# Designing a minibinder against a bacterial Crp/Fnr family regulator

The target is a bacterial transcriptional regulator of the Crp/Fnr family.

Target sequence: MINPLFLRSVLLFEDLADNDLLSVSNAISEKKYLKNNLIIFEEDEGHTLFIIRRGRVKISRINPVGEEVILAILGPTDFFGEVAVIDLGPRSATVTSLDEVELLCIRRKEFLEMMHTHPSIAISLLKLMASRLRKTDMQIVSLSTLDARGRVINTIRSLARDLGRSEGDSRVIHELPLQRDLANMAGTSRETMSRILARLEEEGWLRKASGDLVISDYKAFEKEFGS

Starting binder sequence: QSSIFNYIEKYIDYAAENGDIEDILDLLAVLSKEADRLDGEPREGLEAILEDFRKKTGGKPTKEEAEEFIEKLKKFIEEAKQ

Predicted complex (target, then binder):
């Protein structure tokens, strides 16, 4: 049984009382996946909500010409799989492990019962979905208005915020995703991604270190690029 | 802010009493996220402790390393709550 204190870190459950967290804990099962394993396939039937205990996953779709588009990369305490659980439709995206992953699983029936019993879960879900909608709106604006350099910078900013760790004045993205995945997130080619990263490094904004990406002066970076 | 420190302290106490390495790794993941909700010196202090632990252990802490981590976190919390 998962520790209820871990579950409190999941934003869906942050407002629950301790006894209610214990009830949620009893409804959870666990699954493990190796690196690069398929967890959810787009358009499959899906009745499980997933919470990440360990590792990272990528959320993606395949466009009509067969190209992967990465919508998000998620890490510990994040959840996914909620769309199909809520709307009773097919899975809206494919989810693949980027690392060895440990997941907490809640079946649709149990999740719906939790929302009926604890309306704060439903309210938190609505707030999180609204936040994801705003993020998607910004991605649409980015794709329609920014050049490849701007889109790469925004991808780095998003990863630094969501998956990065501060180390002094620097922000570090540990175990940076493959350049192909970064390119797919930014809506550009792998070659263009590589060139732009090299130029940003030459300009002194960032550097690569043993598989990590280091933003040397995060405050300055955000001031320059974060309007 | 003080509610975040109360939650973290409760989790640290749980991890200290149970001593399970899996609980320590879960706590590390949680604290990494909760640190982003802090500002100023408390954030910097916590991030330094987390960074040191990751570098020292490589994700595979010994029991002694886990105990040292917990003691550093307890000291951090006591100072931050004053």
């Amino acid at each position: 049984m998962i520790n209820p204190l871990f579950l409190r870190s999941v934003l869906l459950f942050e407002d629950l009382a301790d006894n209610d967290l214990l009830s949620v804990s009893n409804a959870i099962s666990e699954k493990k996946y190796l690196k690069n394993n398929l967890i959810i396939f787009e358009e499959d039937e899906g009745h499980t909500l997933f919470i990440i205990r360990r590792g990272r996953v990528k959320i993606s779709r395949i466009n009509p010409v067969g190209e992967e588009v990465i919508l998000a990369i998620l890490g510990p305490t994040d959840f996914f799989g909620e769309v199909a659980v809520i709307d009773l439709g097919p899975r809206s995206a494919t989810v693949t492990s980027l690392d060895e992953v440990e997941l907490l699983c809640i079946r649709r029936k149990e999740f719906l019962e939790m929302m009926h019993t604890h309306p704060s879960i439903a309210i938190s879900l609505l707030k999180l979905m609204a936040s994801r909608l705003r993020k998607t709106d910004m991605q649409i604006v980015s794709l329609s208005t920014l050049d490849a350099r701007g889109r790469v910078i925004n991808t780095i900013r998003s990863l630094a915020r969501d998956l990065g760790r501060s180390e002094g004045d620097s922000r570090v993205i540990h175990e940076l995703p493959l350049q192909r995945d970064l390119a797919n997130m930014a809506g550009t080619s792998r070659e263009t991604m590589s060139r732009i990263l090299a130029r940003l490094e030459e300009e002194g904004w960032l550097r690569k270190a043993s598989g990590d990406l280091v933003i040397s002066d995060y405050k300055a970076f955000e001031k320059e690029f974060g309007s | 802010q003080s509610s975040i420190f109360n939650y973290i302290e409760k989790y640290i106490d749980y991890a200290a009493e149970n001593g399970d390495i899996e609980d320590i790794l879960d706590l590390l993941a949680v604290l990494s996220k909760e640190a982003d909700r802090l500002d100023g010196e408390p954030r910097e202090g916590l991030e330094a402790i987390l960074e040191d632990f990751r570098k020292k252990t490589g994700g595979k802490p010994t029991k002694e390393e886990a105990e040292e981590f917990i003691e550093k976190l307890k000291k951090f919390i006591e100072e931050a709550k004053q």

All structures and binding outcomes here are computed predictions, with no affinity measurements behind them.

## Trial 1: F76→W

What does F76→W, in the binder's fourth helix, do to the starting design? It is predicted to strengthen binding. Neither ring makes a lasting contact with the target, so the interface does not explain the gain. The larger tryptophan may improve packing within the binder itself. W76 is carried forward in the best design so far.

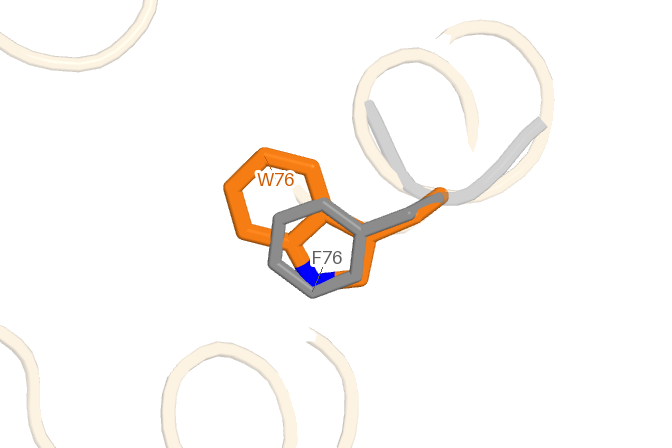
The binder's F76→W substitution, with the old side chain in gray and the new one in orange; target residues, blue in the close-ups, are too distant to appear here. In every panel, a dashed line is a polar contact in that particular model; some don't hold up in repeat predictions, and the text doesn't count them.

## Trial 2: Y14→E

How does Y14→E fare in the first helix? Binding is predicted to weaken sharply. The tyrosine lies against the target's N3 and L5, whereas glutamate reaches only L5. The likely cost is that a broad aromatic cover for the leucine becomes a smaller, charged side chain that prefers water. Y14 stays.

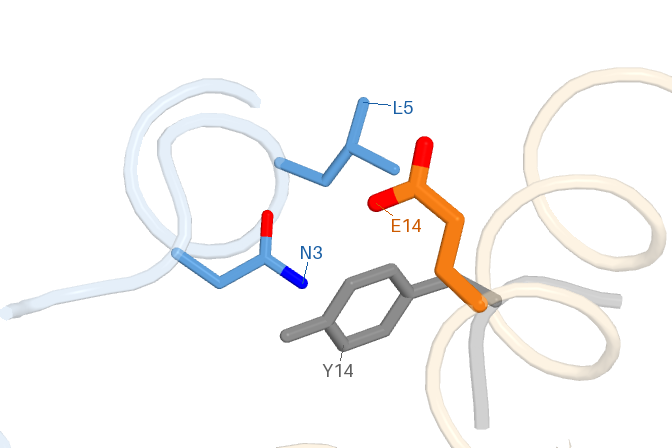
Y14→E beside target residues N3 and L5.

## Trial 3: E47→I

Does E47→I, in the third helix, make a difference? Predicted binding is essentially unchanged. Glutamate and isoleucine both rest against S166 on a target strand. Since an acid and a branched hydrocarbon serve about equally well, this contact seems to ask little of the side chain's chemistry. The design keeps E47.

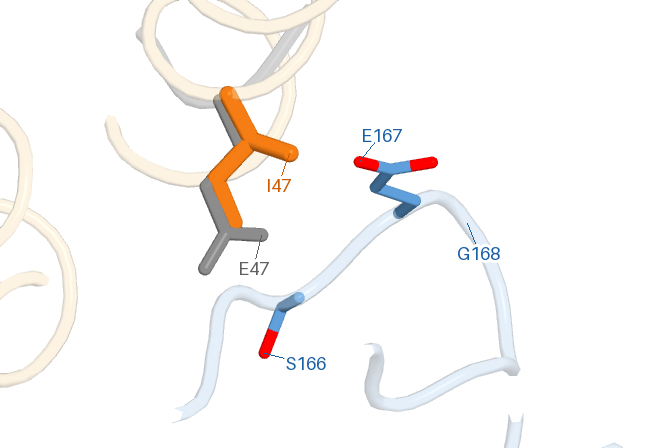
E47→I near target residues S166, E167 and G168.

## Trial 4: Y11→F + Y14→E + D36→E

What happens with Y11→F + Y14→E + D36→E, spread over the first two helices? The set is predicted to weaken binding greatly. F11 still packs against the target's L5 and F6, and E36 preserves the salt bridge to its R171, but E14 again fails to reach N3. Elsewhere, binder E22 gains a salt bridge to target R53, while binder A29 leaves target P76.

Y14→E was very costly alone and could account for much of this loss. None of these substitutions is kept.

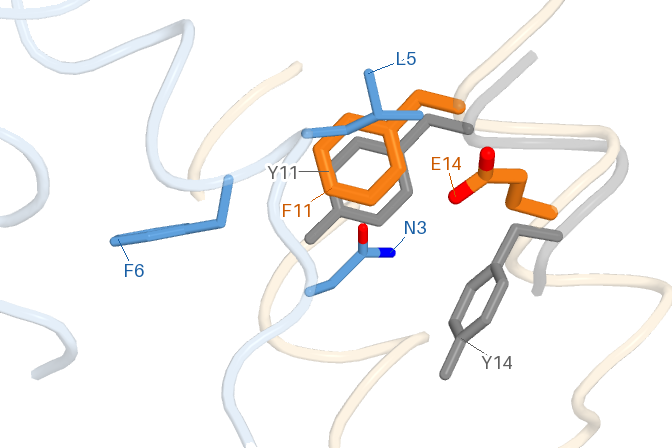
Y11→F and Y14→E with target residues N3, L5 and F6.

## Trial 5: Y11→F + D36→E

And Y11→F + D36→E, with Y14 left in place? This pair is predicted to weaken binding too, though less severely. Position 11 still touches the target's L5 and F6, and position 36 still pairs with its R171, so the contacts offer no clear explanation. Either the missing tyrosine hydroxyl or the longer acid could be responsible. Even conservative substitutions can carry a cost, and both are dropped.

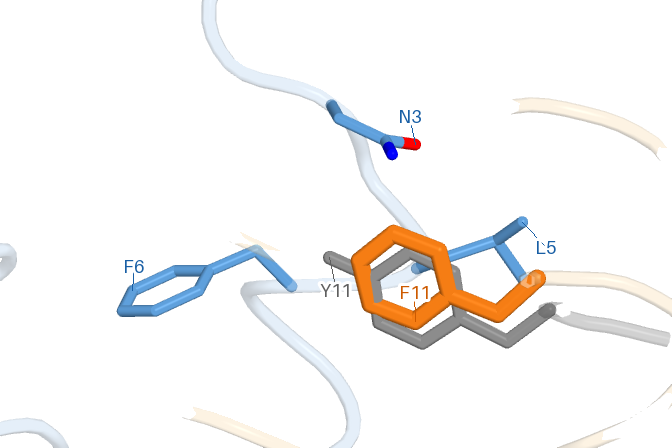
Y11→F next to target residues N3, L5 and F6.

## Trial 6: Y11→L + R37→Y

Where does Y11→L + R37→Y take the design? The pair is predicted to weaken binding drastically, and the binder can no longer be placed reliably on the target. In the best design so far, Y11 covers the target's hydrophobic L5 and F6, while R37 forms a salt bridge with its E14. Leucine offers no flat ring, and tyrosine has no positive charge to answer the glutamate. Either loss could matter, so the blame remains shared. Y11 and R37 stay.

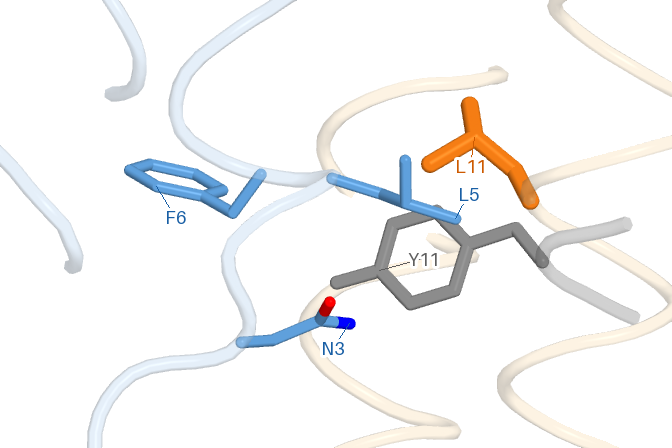
Y11→L with target residues N3, L5 and F6.

## Trial 7: L25→A + D26→Y

What comes of L25→A + D26→Y, neighbors in the second helix? Binding is predicted to weaken greatly, with no dependable bound arrangement. Before the change, binder L25 leans on target R54, and binder D26 packs against target F6 and R53 while forming salt bridges to both arginines. Alanine shortens the first side chain, and tyrosine replaces a compact acid with a bulky neutral ring. Leaving the arginines without that acid is a plausible cause, though it is not tested alone. The pair is discarded.

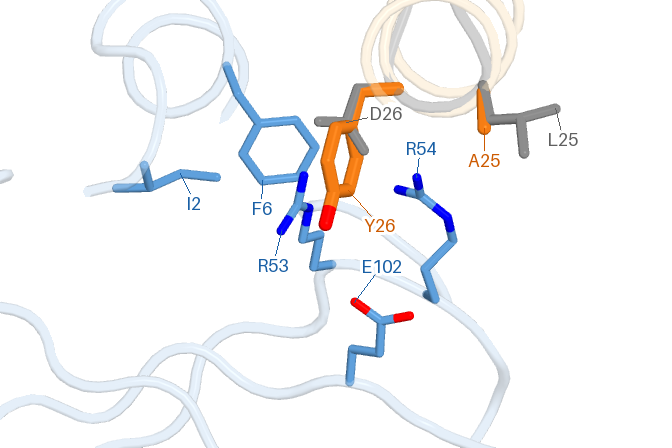
D26→Y and L25→A, laid onto the earlier design's pose, near target residues F6, R53, R54 and E102.

## Trial 8: Y11→R + D26→M + R54→M

How does the binder respond to Y11→R + D26→M + R54→M, across three helices? These are predicted to weaken binding severely, and the bound position is again uncertain. Arginine brings charge to where Y11 met the target's L5 and F6, and methionine cannot reproduce D26's salt bridges to target R53 and R54. The binder's own R54 had been pressed against target R165, so replacing it should remove a repulsion. Any such benefit appears to be overwhelmed, and nothing is carried forward.

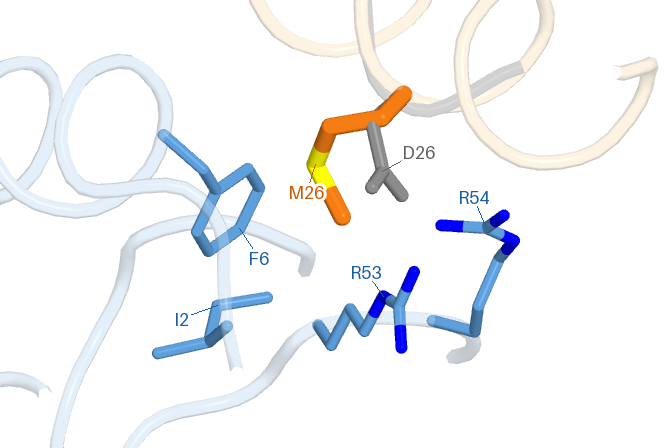
D26→M, laid onto the earlier design's pose, among target residues I2, F6, R53 and R54.

## Trial 9: S32→E + E34→Q

What is the effect of S32→E + E34→Q in the second helix? Together they are predicted to strengthen binding. S32 only grazes the target's R165, but the longer glutamate lies against it and forms a salt bridge. Position 34 just brushes target S9, whether it holds glutamate or glutamine. Binder E47 also picks up a hydrogen bond to target S166.

The new charge pair is the most visible explanation, although Q34 may contribute. Both substitutions join W76 in the best design so far.

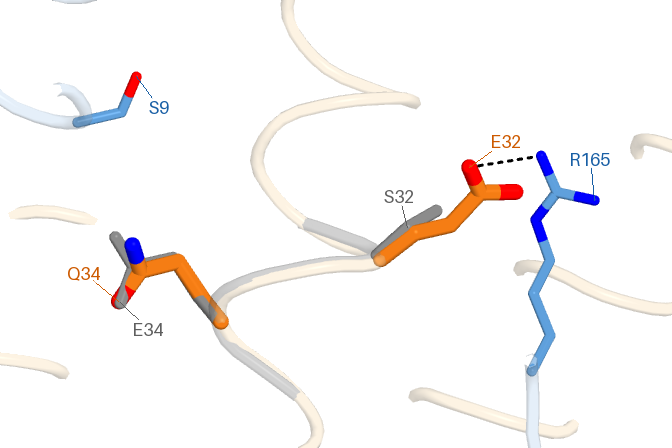
S32→E and E34→Q with target residues R165 and S9.

## Trial 10: Y14→R + E22→Q + E47→A

What follows from Y14→R + E22→Q + E47→A? A large weakening of binding is predicted, and no trustworthy placement emerges. Arginine replaces the ring that covered the target's N3 and L5. E22 had made a backbone hydrogen bond and a salt bridge with target R54; glutamine cannot form that bridge, though it should ease repulsion from target E102. Alanine's side chain cannot hydrogen-bond to target S166. Earlier trials make position 14 a likelier suspect than 47, with 22 unresolved. All three are set aside.

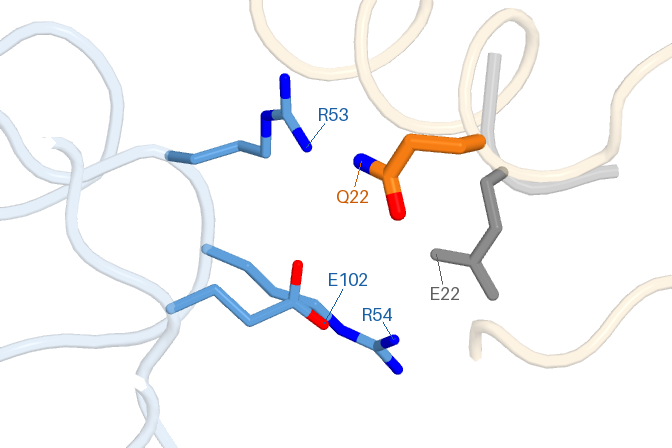
E22→Q near target residues R53, R54 and E102.

## Trial 11: E47→S

What about E47→S alone? Binding is predicted to stay about the same. The short serine gives up both the hydrogen bond and the packing against target S166, leaving it without a persistent partner. As with isoleucine, the result suggests that this position contributes little: a contact can appear in a model without being needed. E47 remains.

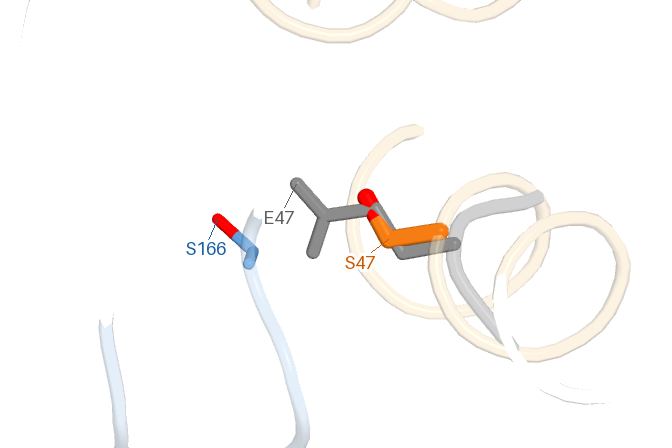
E47→S beside target residue S166.

## Trial 12: L25→R + L28→F + E51→A

How does L25→R + L28→F + E51→A play out in the second and third helices? The combination is predicted to strengthen binding. A51 still touches the target's E167 but no longer sets one negative charge against another. R25 packs against target R54 as leucine did, despite their like charges. Position 28 has no stable target contact before or after, so any effect of F28 may be internal. Binder R54 shifts its packing from target R165 to H174, and binder E47 loses its hydrogen bond to target S166.

Relief of repulsion at E167 is a reasonable explanation, but no substitution is isolated. All three enter the best design so far.

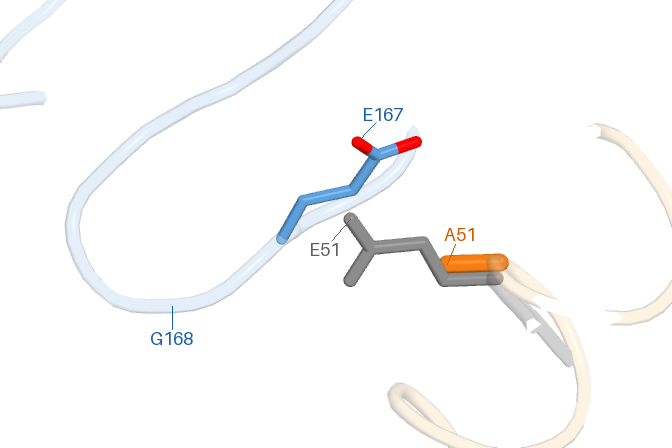
E51→A next to target residues E167 and G168.

## Trial 13: R25→Q + D26→S

What does R25→Q + D26→S bring? It is predicted to weaken binding substantially. Q25 loses contact with target R54. S26 hydrogen-bonds to target R53 but gives up the aspartate's salt bridges and packing. Binder E22 also loses its hydrogen bond and salt bridge to target R54, and binder K10 comes away from target L5. A neutral hydrogen bond seems a poor substitute for an acid facing paired arginines, although Q25 may share the blame. R25 and D26 are retained.

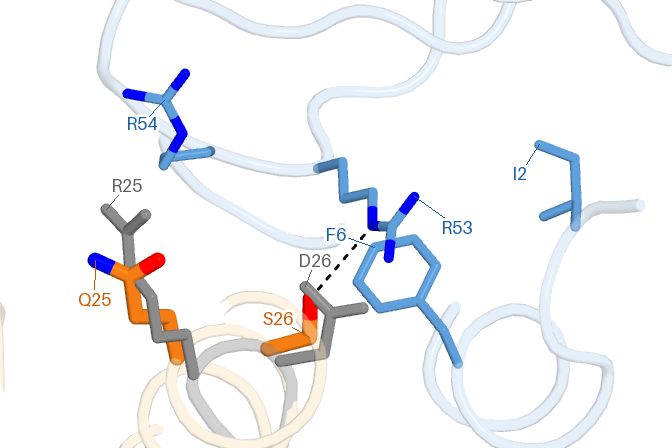
D26→S and R25→Q with target residues I2, F6, R53 and R54.

## Trial 14: Y11→I + D23→N + R54→Q

What results from the binder substitutions Y11→I + D23→N + R54→Q? Binding is predicted to weaken greatly. I11 scarcely reaches the target's L5 and loses F6. Position 23 stays only marginally in touch with target N3, and Q54 merely skims target R165 and H174. Binder F28 and K33 gain packing on target R165 and T77, respectively, while binder K10 and A29 lose it on target L5 and P76. Poorer coverage of L5 and F6 is a plausible cause, though not an isolated one. The set is not kept.

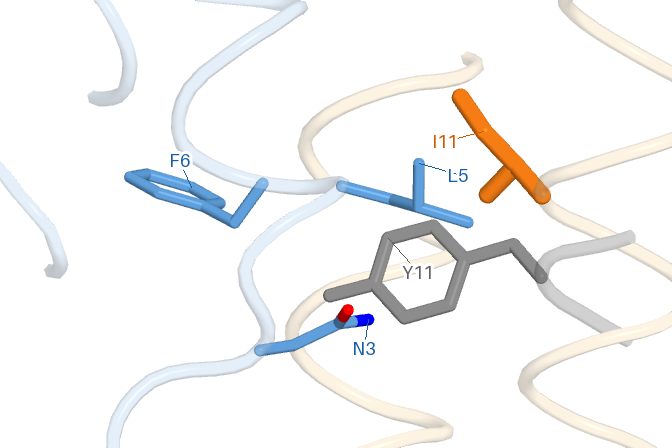
Y11→I near target residues N3, L5 and F6.

## Trial 15: K10→R + K33→L

How does K10→R + K33→L compare with the best design so far? It is predicted to weaken binding. R10 preserves the packing on target L5 and the salt bridge to D18, but comes close to the target's positive R8. L33 trades a salt bridge with target D78 for packing against T77. Binder R54 gains a hydrogen bond to target H174, but binder A29 leaves target P76 and binder R37 loses its bridge to target E14. Poorer charge matching probably outweighs the new contacts. Both lysines stay.

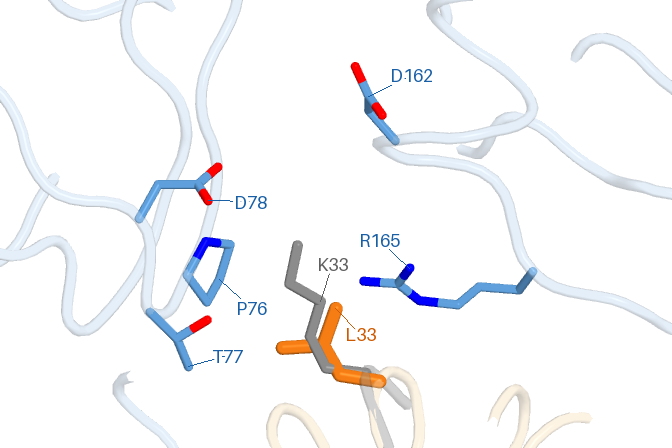
K33→L among target residues P76, T77, D78, D162 and R165.

## Trial 16: Y14→N + A51→R + R54→Q

What happens when the binder takes Y14→N + A51→R + R54→Q? The set is predicted to weaken binding sharply, leaving the bound arrangement unresolved. In principle, R51 could pair with target E167, and Q54 would remove a positive charge near target R165, though it might forfeit packing on H174. The small, polar N14, however, replaces the ring over target N3 and L5. That fits the other losses at position 14 without establishing the cause. None is adopted.

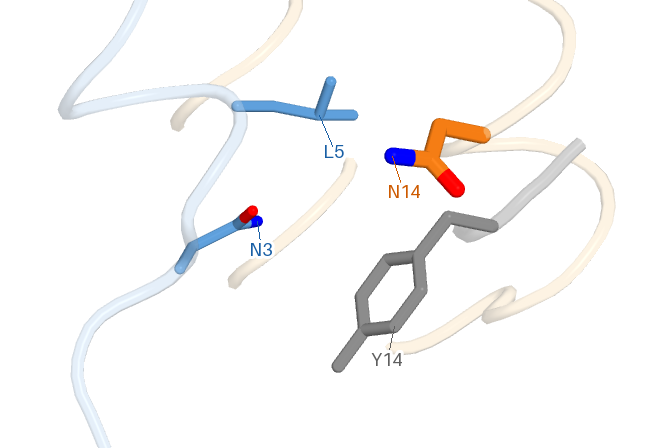
Y14→N beside target residues N3 and L5.

## The resulting design and what this target wants

The best design overall comes from trial 12 and carries L25→R + L28→F + S32→E + E34→Q + E51→A + F76→W. It is predicted to bind far more strongly than the starting design, with a confidently modelled interface.

Final binder sequence: QSSIFNYIEKYIDYAAENGDIEDIRDLFAVLEKQADRLDGEPREGLEAILADFRKKTGGKPTKEEAEEFIEKLKKWIEEAKQ

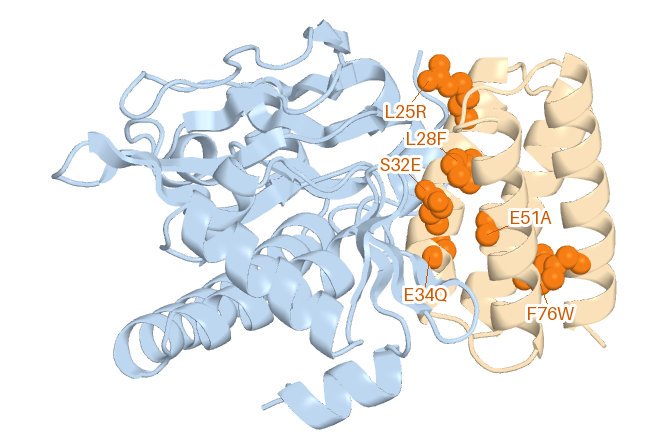
The final complex, with the target in pale blue, the binder in pale orange and the side chains that differ from the start as orange spheres.

The predictions favor aromatic coverage of the target's N3, L5 and F6 by the binder's first helix. Y14 has the most direct support, and every variant replacing Y11 also fared worse, though always alongside other substitutions. Binder Y7, never varied, packs on target L5 and R8 and hydrogen-bonds to the backbone of L5 and S9.

Around this patch, the predictions favor complementary charges. Binder acids E22 and D26 face target R53 and R54, while E32 meets target R165 and D36 meets target R171. Binder K10, K33 and R37 answer the target's D18, D78 and E14. Support for these pairings comes from combined substitutions, so their individual worth is uncertain.

Binder position 47 is tolerant, a small neutral residue at 51 appears to suit target E167, and tryptophan is favored at 76, away from the interface. The predictions argue chiefly against removing the tyrosines at 11 and 14, neutralizing D26, or trading established salt bridges for hydrophobic contact.